Mutational analysis of a minibinder against MshC

The target is the MSHA pilin protein MshC from Photobacterium.

Target sequence: MVIILVGIISVTASSRFSSMNSISAPVYRDQVISSLRLTQMRAMQTRDVCQRWLLDGDKARQVDIEQPKVNATSCQTLTFPSGDAFWQDQTALQVDDSINTRFTLSIEGNASPLPFGLDFDNLGRISQCTNGCQITIIGSETLPICIEKEGYIHAC

Starting binder sequence: SSMKEQIEELMLEIIKAKEIADKKSPEIRDLLIKYFFKLQKIGDNKDKEGLEEIRKKINEAIAKLN

Predicted structure:
């Protein structure tokens, strides 16, 4: 008897999520909000390190984790870890069917090119969103996420 | 006012008070950060009793900045 139970359980759990009904826009909105809120909580617990959340049209996660914030050019990553490394943080999310679902970002009312990094401070604010930001989930429906200037992240 | 809205209001109070505490008292700022995380947990667990308890503690911490 081989002790492969951890591998089997992990595969089963992943398959169960993947084999549930097609992932809808509200589920992706909840995943994005959770990913943002986790990064925000980390920002409130740490000092002098980068707290960058990177967004592209089909994926997002925190990047520059624990990288020292030394100067104005720190925390400027616009690339995701590749391959399996992408999944090695709890903030990682990716669209299961990229043809039917995508993300967009507006910053203070203006469409932003992607990928784009949002940087949290120690008070939970995103520095690029001083007059608000909106992430939109475009898929089975079109659902906005509002990021208020004070850092509150919510379905709107 | 729903529990979610009460939590949002308290979180905004913490954010504002933390700005003041950063200049006046690092100890109160750090306490407010802890209350912010407790508020998120209270919201996730729909803990109405915890919300009323933490509200008093948040108000007491903010009052010490005056």
């Amino acid at each position: 008897m081989v002790i492969i139970l951890v591998g089997i359980i992990s595969v089963t759990a992943s398959s169960r999520f993947s084999s549930m009904n097609s992932i809808s826009a509200p589920v992706y909105r909840d995943q994005v909000i959770s990913s943002l809120r986790l990064t925000q909580m980390r920002a409130m617990q740490t000092r002098d390190v980068c707290q960058r959340w990177l967004l592209d049209g089909d994926k997002a996660r925190q990047v520059d984790i624990e990288q020292p914030k030394v100067n104005a050019t720190s925390c400027q990553t616009l690339t995701f870890p590749s391959g399996d490394a992408f999944w090695q943080d709890q903030t990682a999310l990716q669209v299961d069917d990229s043809i039917n679902t995508r993300f967009t970002l507006s910053i203070e009312g203006n469409a932003s090119p992607l990928p784009f990094g949002l940087d949290f401070d120690n008070l939970g604010r995103i520095s690029q969103c001083t007059n608000g930001c909106q992430i939109t989930i475009i898929g089975s429906e079109t659902l906005p996420i509002c990021i208020e200037k004070e850092g509150y992240i919510h379905a709107c | 006012s729903s529990m979610k809205e009460q939590i949002e209001e308290l979180m905004l109070e913490i954010i504002k008070a933390k700005e003041i505490a950063d200049k006046k008292s690092p100890e109160i700022r750090d306490l407010l950060i802890k209350y912010f995380f407790k508020l998120q947990k209270i919201g996730d667990n729909k803990d109405k009793e915890g919300l009323e308890e933490i509200r008093k503690k948040i108000n007491e911490a903010i009052a010490k900045l005056n």

No binder described here has been made or tested; all structures and effects on binding are predictions.

Round 1. Judged against the starting binder, which is the initial working design, Glu19→Ile + Phe36→Leu confers no appreciable change in predicted binding. In the binder's first helix, Ile19 packs against target Leu123, which the glutamate only grazed. In its second helix, Leu36 keeps the phenylalanine's contact with target Met44, and Ile33 gains one with target Gln45. These modest nonpolar adjustments bring no net benefit, and neither mutation is kept.

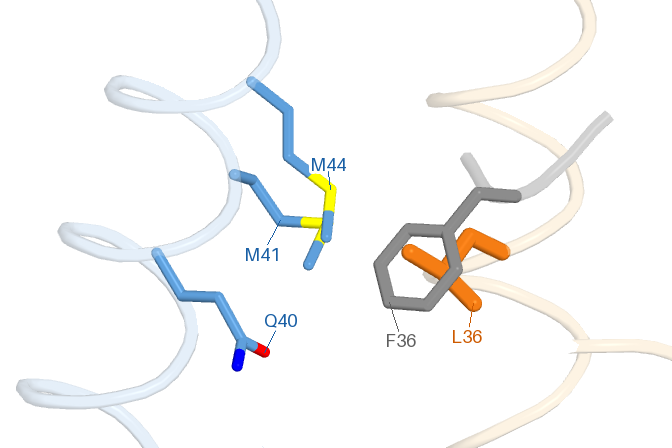
Phe36→Leu near target Gln40, Met41 and Met44, with the old side chain in gray, the new one in orange and target residues in blue. Each close-up shows one of several predicted models, with close polar atoms joined by dashes; the text goes by what most predictions agree on, which may be fewer bonds.

Round 2. The modelled interaction between the target and the Asp30→Ser + Phe36→Tyr variant is essentially unaffected. Position 30, in the second helix, makes no lasting target contact with either side chain. Tyr36 still rests on target Met44 and now packs against and hydrogen-bonds to target Gln40, which also bonds to the binder's own Gln40. New hydrogen bonds may do little more than replace those made with water. The working design is unchanged.

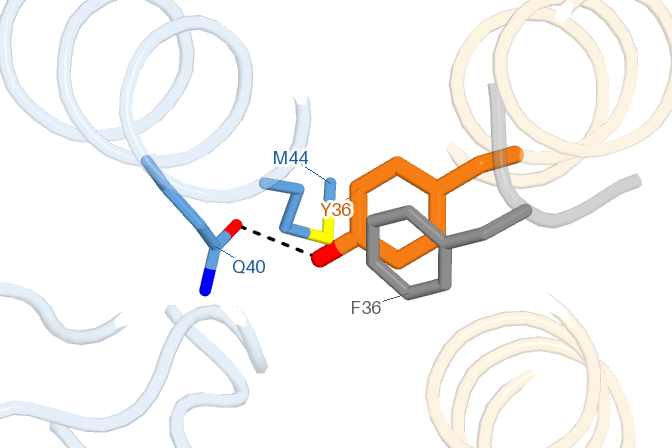
Phe36→Tyr beside target Gln40 and Met44.

Round 3. With Ile15→Leu + Glu19→Ile, the binder is predicted to rank alongside the working design. Both positions lie in the first helix and originally only brush target Leu123, with Ile15 also skimming target Arg125. Both new side chains pack on Leu123, a chemically reasonable match, but the extra nonpolar contact is apparently insufficient. Both mutations are set aside.

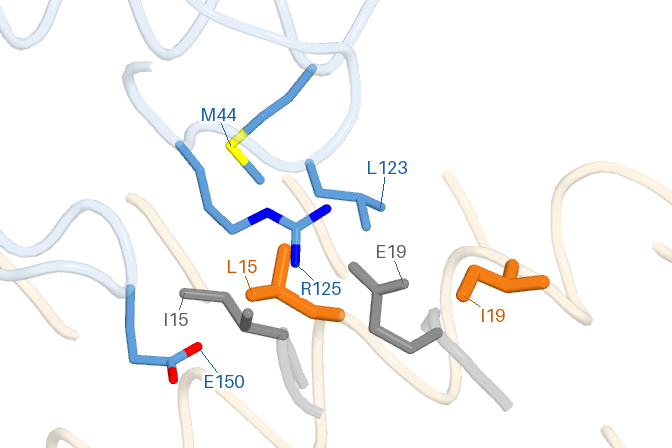
Ile15→Leu + Glu19→Ile with target Met44, Leu123, Arg125 and Glu150.

Round 4. When Arg29→Tyr is modelled, the stability of the complex is about the same. Arg29, in the second helix, holds a positive charge close to target Arg47. Tyrosine removes that pairing and hydrogen-bonds to the backbone of target Met44, while the Ile33 contact and the bond between the two Gln40 residues seen earlier reappear. The contacts do not explain why this favorable chemistry yields no gain, and the mutation is not adopted here.

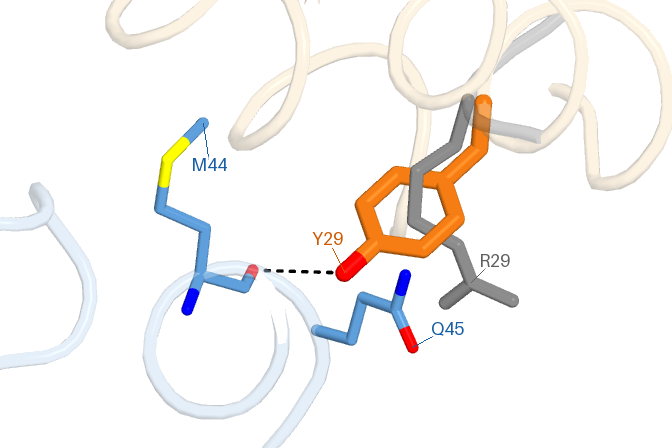
Arg29→Tyr near target Met44 and Gln45, with the old binder superposed on the new pose.

Round 5. Predicted affinity for the Glu19→Leu + Ile20→Lys variant stays about the same. Of these first-helix neighbors, Glu19 lightly touches target Leu123 and Ile20 has no persistent partner on the target. The variant cannot be placed reliably on the target, so the contacts of the new side chains are unknown. The starting binder remains the working design.

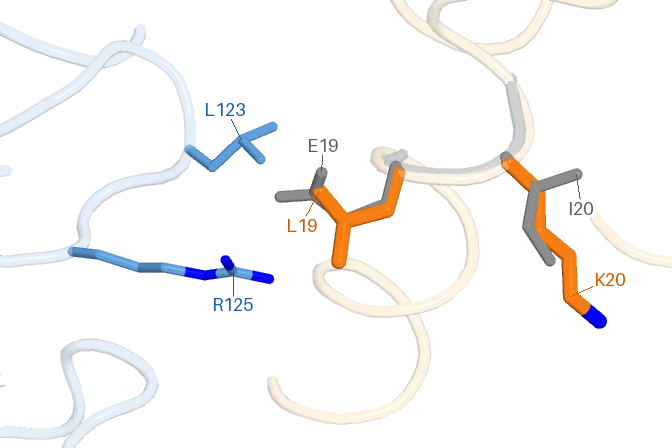
Glu19→Leu + Ile20→Lys near target Leu123 and Arg125, with the variant superposed on the earlier pose.

Round 6. Relative to the working design, Lys4→Met + Glu8→Met confers no real change in computed binding. The original residues, early in the first helix, only graze target Tyr152. Both methionines pack against it, and Met8 also reaches target Glu150. A flexible nonpolar chain suits an aromatic ring, though it offers little to a carboxylate. The pair is not retained.

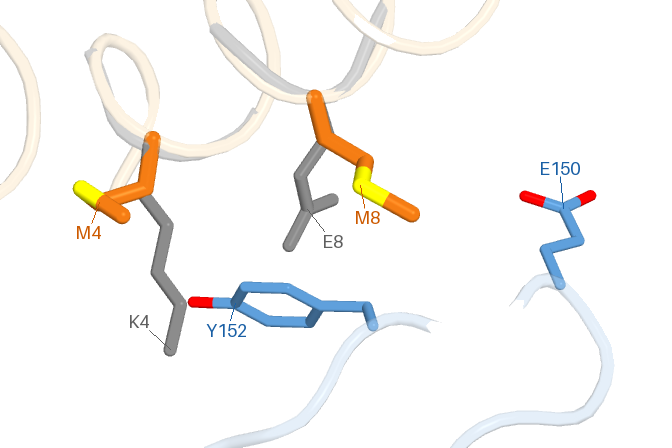
Lys4→Met + Glu8→Met beside target Glu150 and Tyr152, with the old binder superposed on the new pose.

Round 7. The predicted interaction between the target and the Lys16→Arg variant is unaffected. This first-helix position keeps its positive charge and has no stable contact with the target before or after, which plausibly accounts for the result. Lys16 stays.

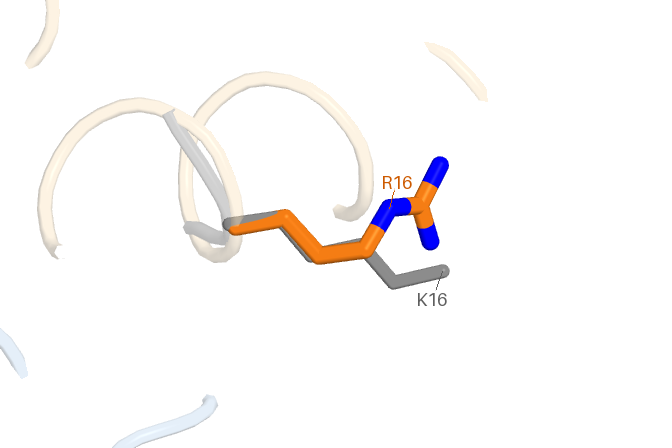
Lys16→Arg, with the old binder superposed on the new pose and no target residue close enough to draw.

Round 8. With Lys16→Tyr + Asp30→Gln, the binder likely ranks level with the working design. The mutations remove a charge from each helix, but neither position engages the target with its old or new side chain. Binder Ile33 again picks up target Gln45 without evident benefit. Neither mutation is carried forward.

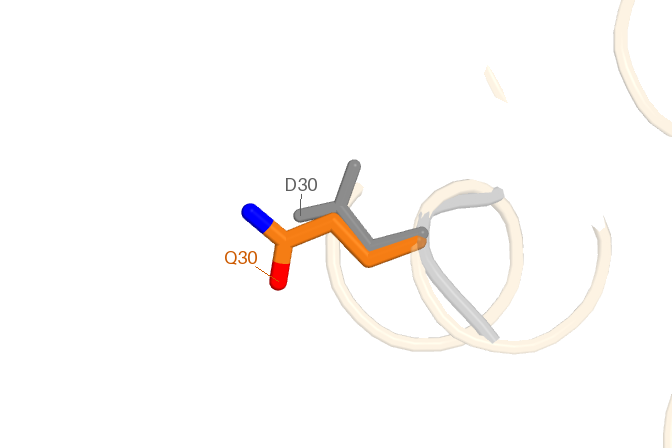
Asp30→Gln, with the old binder superposed on the new pose and no target residue within drawing range.

Round 9. When Arg29→Tyr + Gln40→Leu is modelled, the complex is greatly stabilized. In the second helix, Tyr29 removes the like charge near target Arg47 and hydrogen-bonds to the backbone of target Met44 and Asn122. Binder Gln40 scarcely touched target Gln40, whereas Leu40 packs against target Arg37 and Tyr152. The first helix also engages differently: Ile7 and Met11 gain contact with Tyr152 and Ile15 with target Glu150, although Lys18 loses its hydrogen bond to Asn122. Since Tyr29 alone was neutral, the gain may come from Leu40 or from the combination, perhaps by seating both helices more fully. This variant becomes the working design.

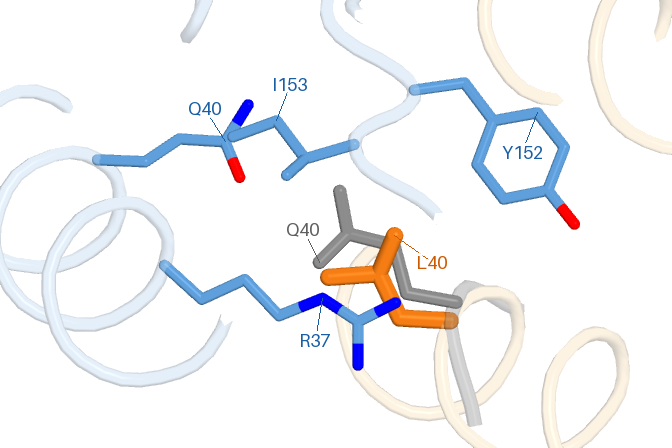
Gln40→Leu among target Arg37, Gln40, Tyr152 and Ile153, with the old binder superposed on the new pose.

Round 10. Predicted affinity for the Glu8→Ser + Ile15→Gln variant goes up. In the current working design, Glu8 presses its negative charge against target Glu148 and Glu150; the small, neutral serine only brushes them. Further along the first helix, Gln15 keeps the isoleucine's packing on target Leu123 and Arg125 and adds hydrogen bonds to the backbone of Leu123 and Glu150. Binder Lys4 also gains contact with target Tyr152. Relief of repulsion and bonding to the loop backbones are both plausible causes, and their shares cannot be separated. Both mutations enter the working design.

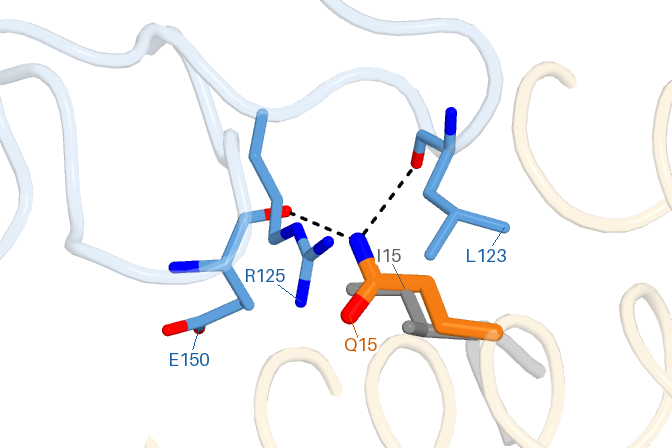
Ile15→Gln with target Leu123, Arg125 and Glu150.

Round 11. Judged against the updated working design, Ser8→Asn confers no change in expected binding. The longer side chain packs on target Glu148, which serine only skimmed. Elsewhere in the first helix, Leu12 gains contact with target Glu150 and Lys4 loses contact with target His154. Either neutral polar residue seems acceptable beside this acidic patch, and Ser8 is retained.

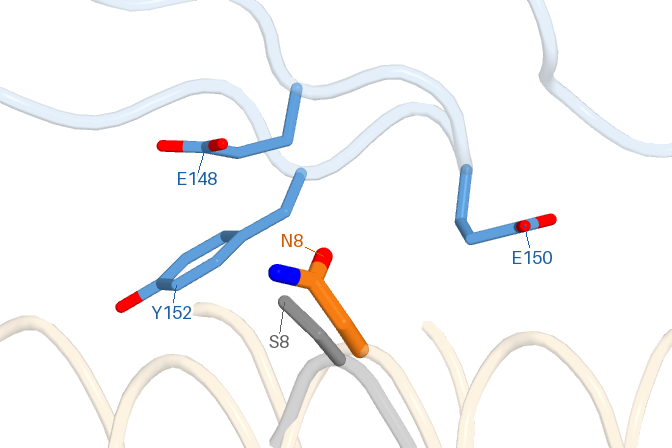
Ser8→Asn near target Glu148, Glu150 and Tyr152.

Round 12. The modelled interaction between the target and the Gly43→Ser + Asp44→Asn variant suffers severely. Gly43, in the second helix, only grazes target Tyr152, whereas serine packs on it and forms a hydrogen bond. Asn44 reduces the aspartate's salt bridge with target Arg37 to a hydrogen bond. Binder Lys4 leaves target Tyr152 and His154 and bonds to the backbone of target Ala155. The lost charge pair, crowding at position 43, or both may be responsible. The mutations are discarded.

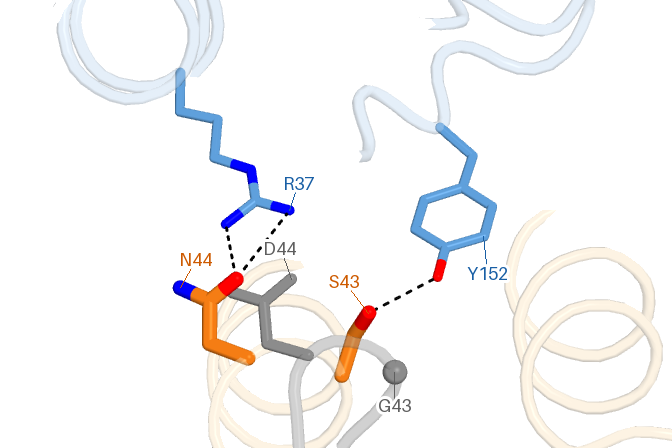
Gly43→Ser + Asp44→Asn beside target Arg37 and Tyr152.

Round 13. With Leu40→Gln, the binder is predicted to rank above the working design. The restored second-helix glutamine preserves the leucine's packing on target Arg37 and Tyr152 and adds hydrogen bonds to target Arg37, target Gln40 and the backbone of target Ile153. Its amide appears to suit this partly polar site. The same residue made little contact in the starting binder, so its value probably depends on the mutations acquired since, and leucine is not needed to sustain the earlier gain. The reversion is carried forward.

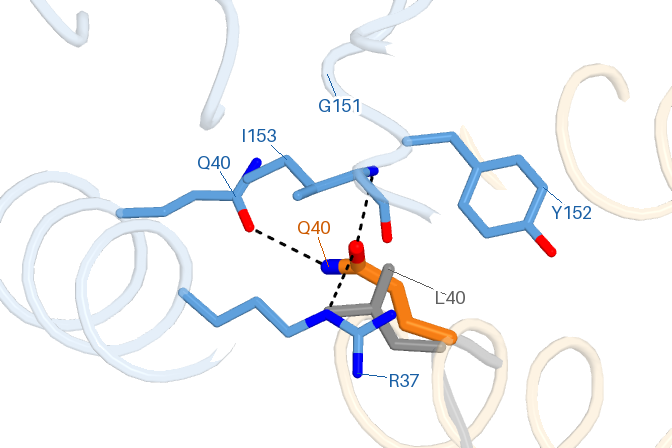
Leu40→Gln among target Arg37, Gln40, Gly151, Tyr152 and Ile153, with the old binder superposed on the new pose.

Round 14. When Asp30→Leu is modelled, the complex is neither stabilized nor destabilized. Like aspartate, serine and glutamine before it, leucine finds no consistent target partner from this second-helix position, which appears to lie outside the interface. Asp30 remains.

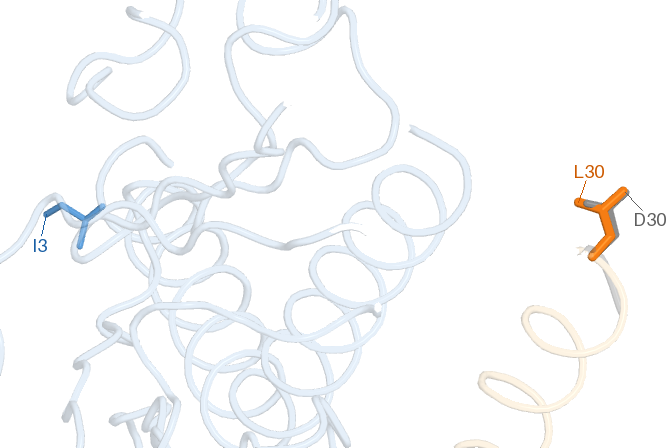
Asp30→Leu with target Ile3.

Round 15. Predicted affinity for the Pro26→Ala variant stays essentially the same. Neither residue, in the early part of the second helix, holds a contact with the target. Binder Ser8 loses a hydrogen bond to target Glu150, suggesting that this bond is dispensable. The working design keeps its proline.

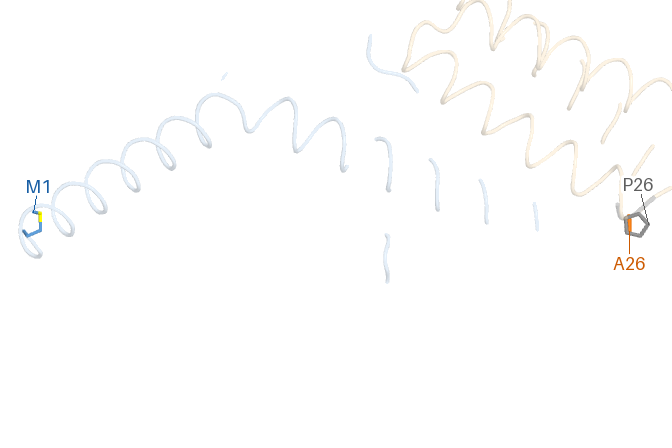
Pro26→Ala with target Met1.

Round 16. Compared with the working design, Phe37→Met confers no clear change in computed binding. From the second helix, the phenyl ring covers target Arg37, Gln40, Met41 and Met44, while methionine reaches only Arg37 and Met41. Binder Ser8, Met11 and Leu12 meanwhile gain packing on target Glu150, which may offset the loss. Phe37 is kept.

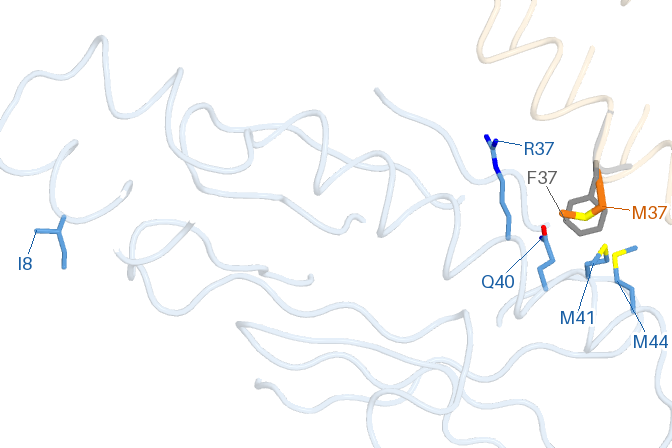
Phe37→Met with target Arg37, Gln40, Met41 and Met44.

Round 17. The predicted interaction between the target and the Lys4→Tyr + Ile33→Trp variant suffers. In the first helix, Tyr4 still packs on target Glu148 and Tyr152 but cannot form the lysine's salt bridge with Glu148. In the second, Trp33 keeps the contact with target Gln45 but exchanges target Met44 for Met41. Binder Met11 gains contact with target Glu150, while Lys18 and Tyr29 both lose hydrogen bonds to target Asn122. The missing charge or displacement by the bulky tryptophan could each explain the decline, and neither mutation is adopted.

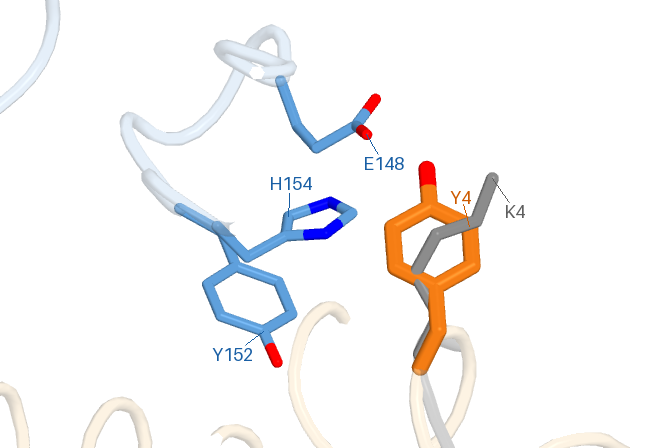
Lys4→Tyr beside target Glu148, Tyr152 and His154.

The best design overall is that of round 13, which differs from the start by Glu8→Ser + Ile15→Gln + Arg29→Tyr. It is predicted to bind far better than the starting binder, and its interface is modelled with confidence.

Final binder sequence: SSMKEQISELMLEIQKAKEIADKKSPEIYDLLIKYFFKLQKIGDNKDKEGLEEIRKKINEAIAKLN

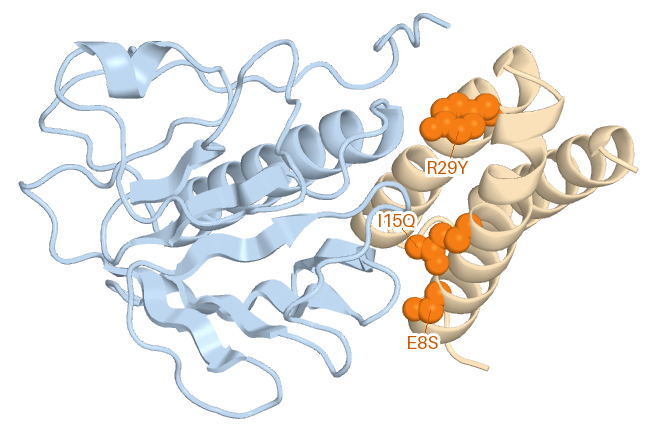
The final complex, with the target in pale blue, the binder in pale orange and side chains that differ from the start as orange spheres.

The predictions favor a binder that covers two nonpolar surfaces and bonds to their polar surroundings. Binder Ile33, Phe36 and Phe37 cover the target helix around Met41 and Met44, with methionine tolerated at position 37, while Ile7 and Met11 rest on target Tyr152. The clearest single preference is for glutamine over leucine at binder position 40, where it both packs and hydrogen-bonds between the target's helix and strand. Binder Gln15, Lys18 and Tyr29 supply hydrogen bonds to the target backbone around Met44, Asn122, Leu123 and Glu150, although the improvements involving Gln15 and Tyr29 each came with a second mutation.

The favored design also complements the target's charges: binder Lys4 pairs with Glu148, Asp22 with Arg47 and Asp44 with Arg37, and a small neutral residue at position 8 faces Glu148 and Glu150. The predictions argue against placing like charges beside these residues. They also counsel caution in removing the charges at binder positions 4 and 44 or enlarging Ile33 and Gly43, though these changes were only examined in pairs. Little is expected from mutating binder positions 16, 26 and 30, or from simply adding nonpolar contact with target Leu123.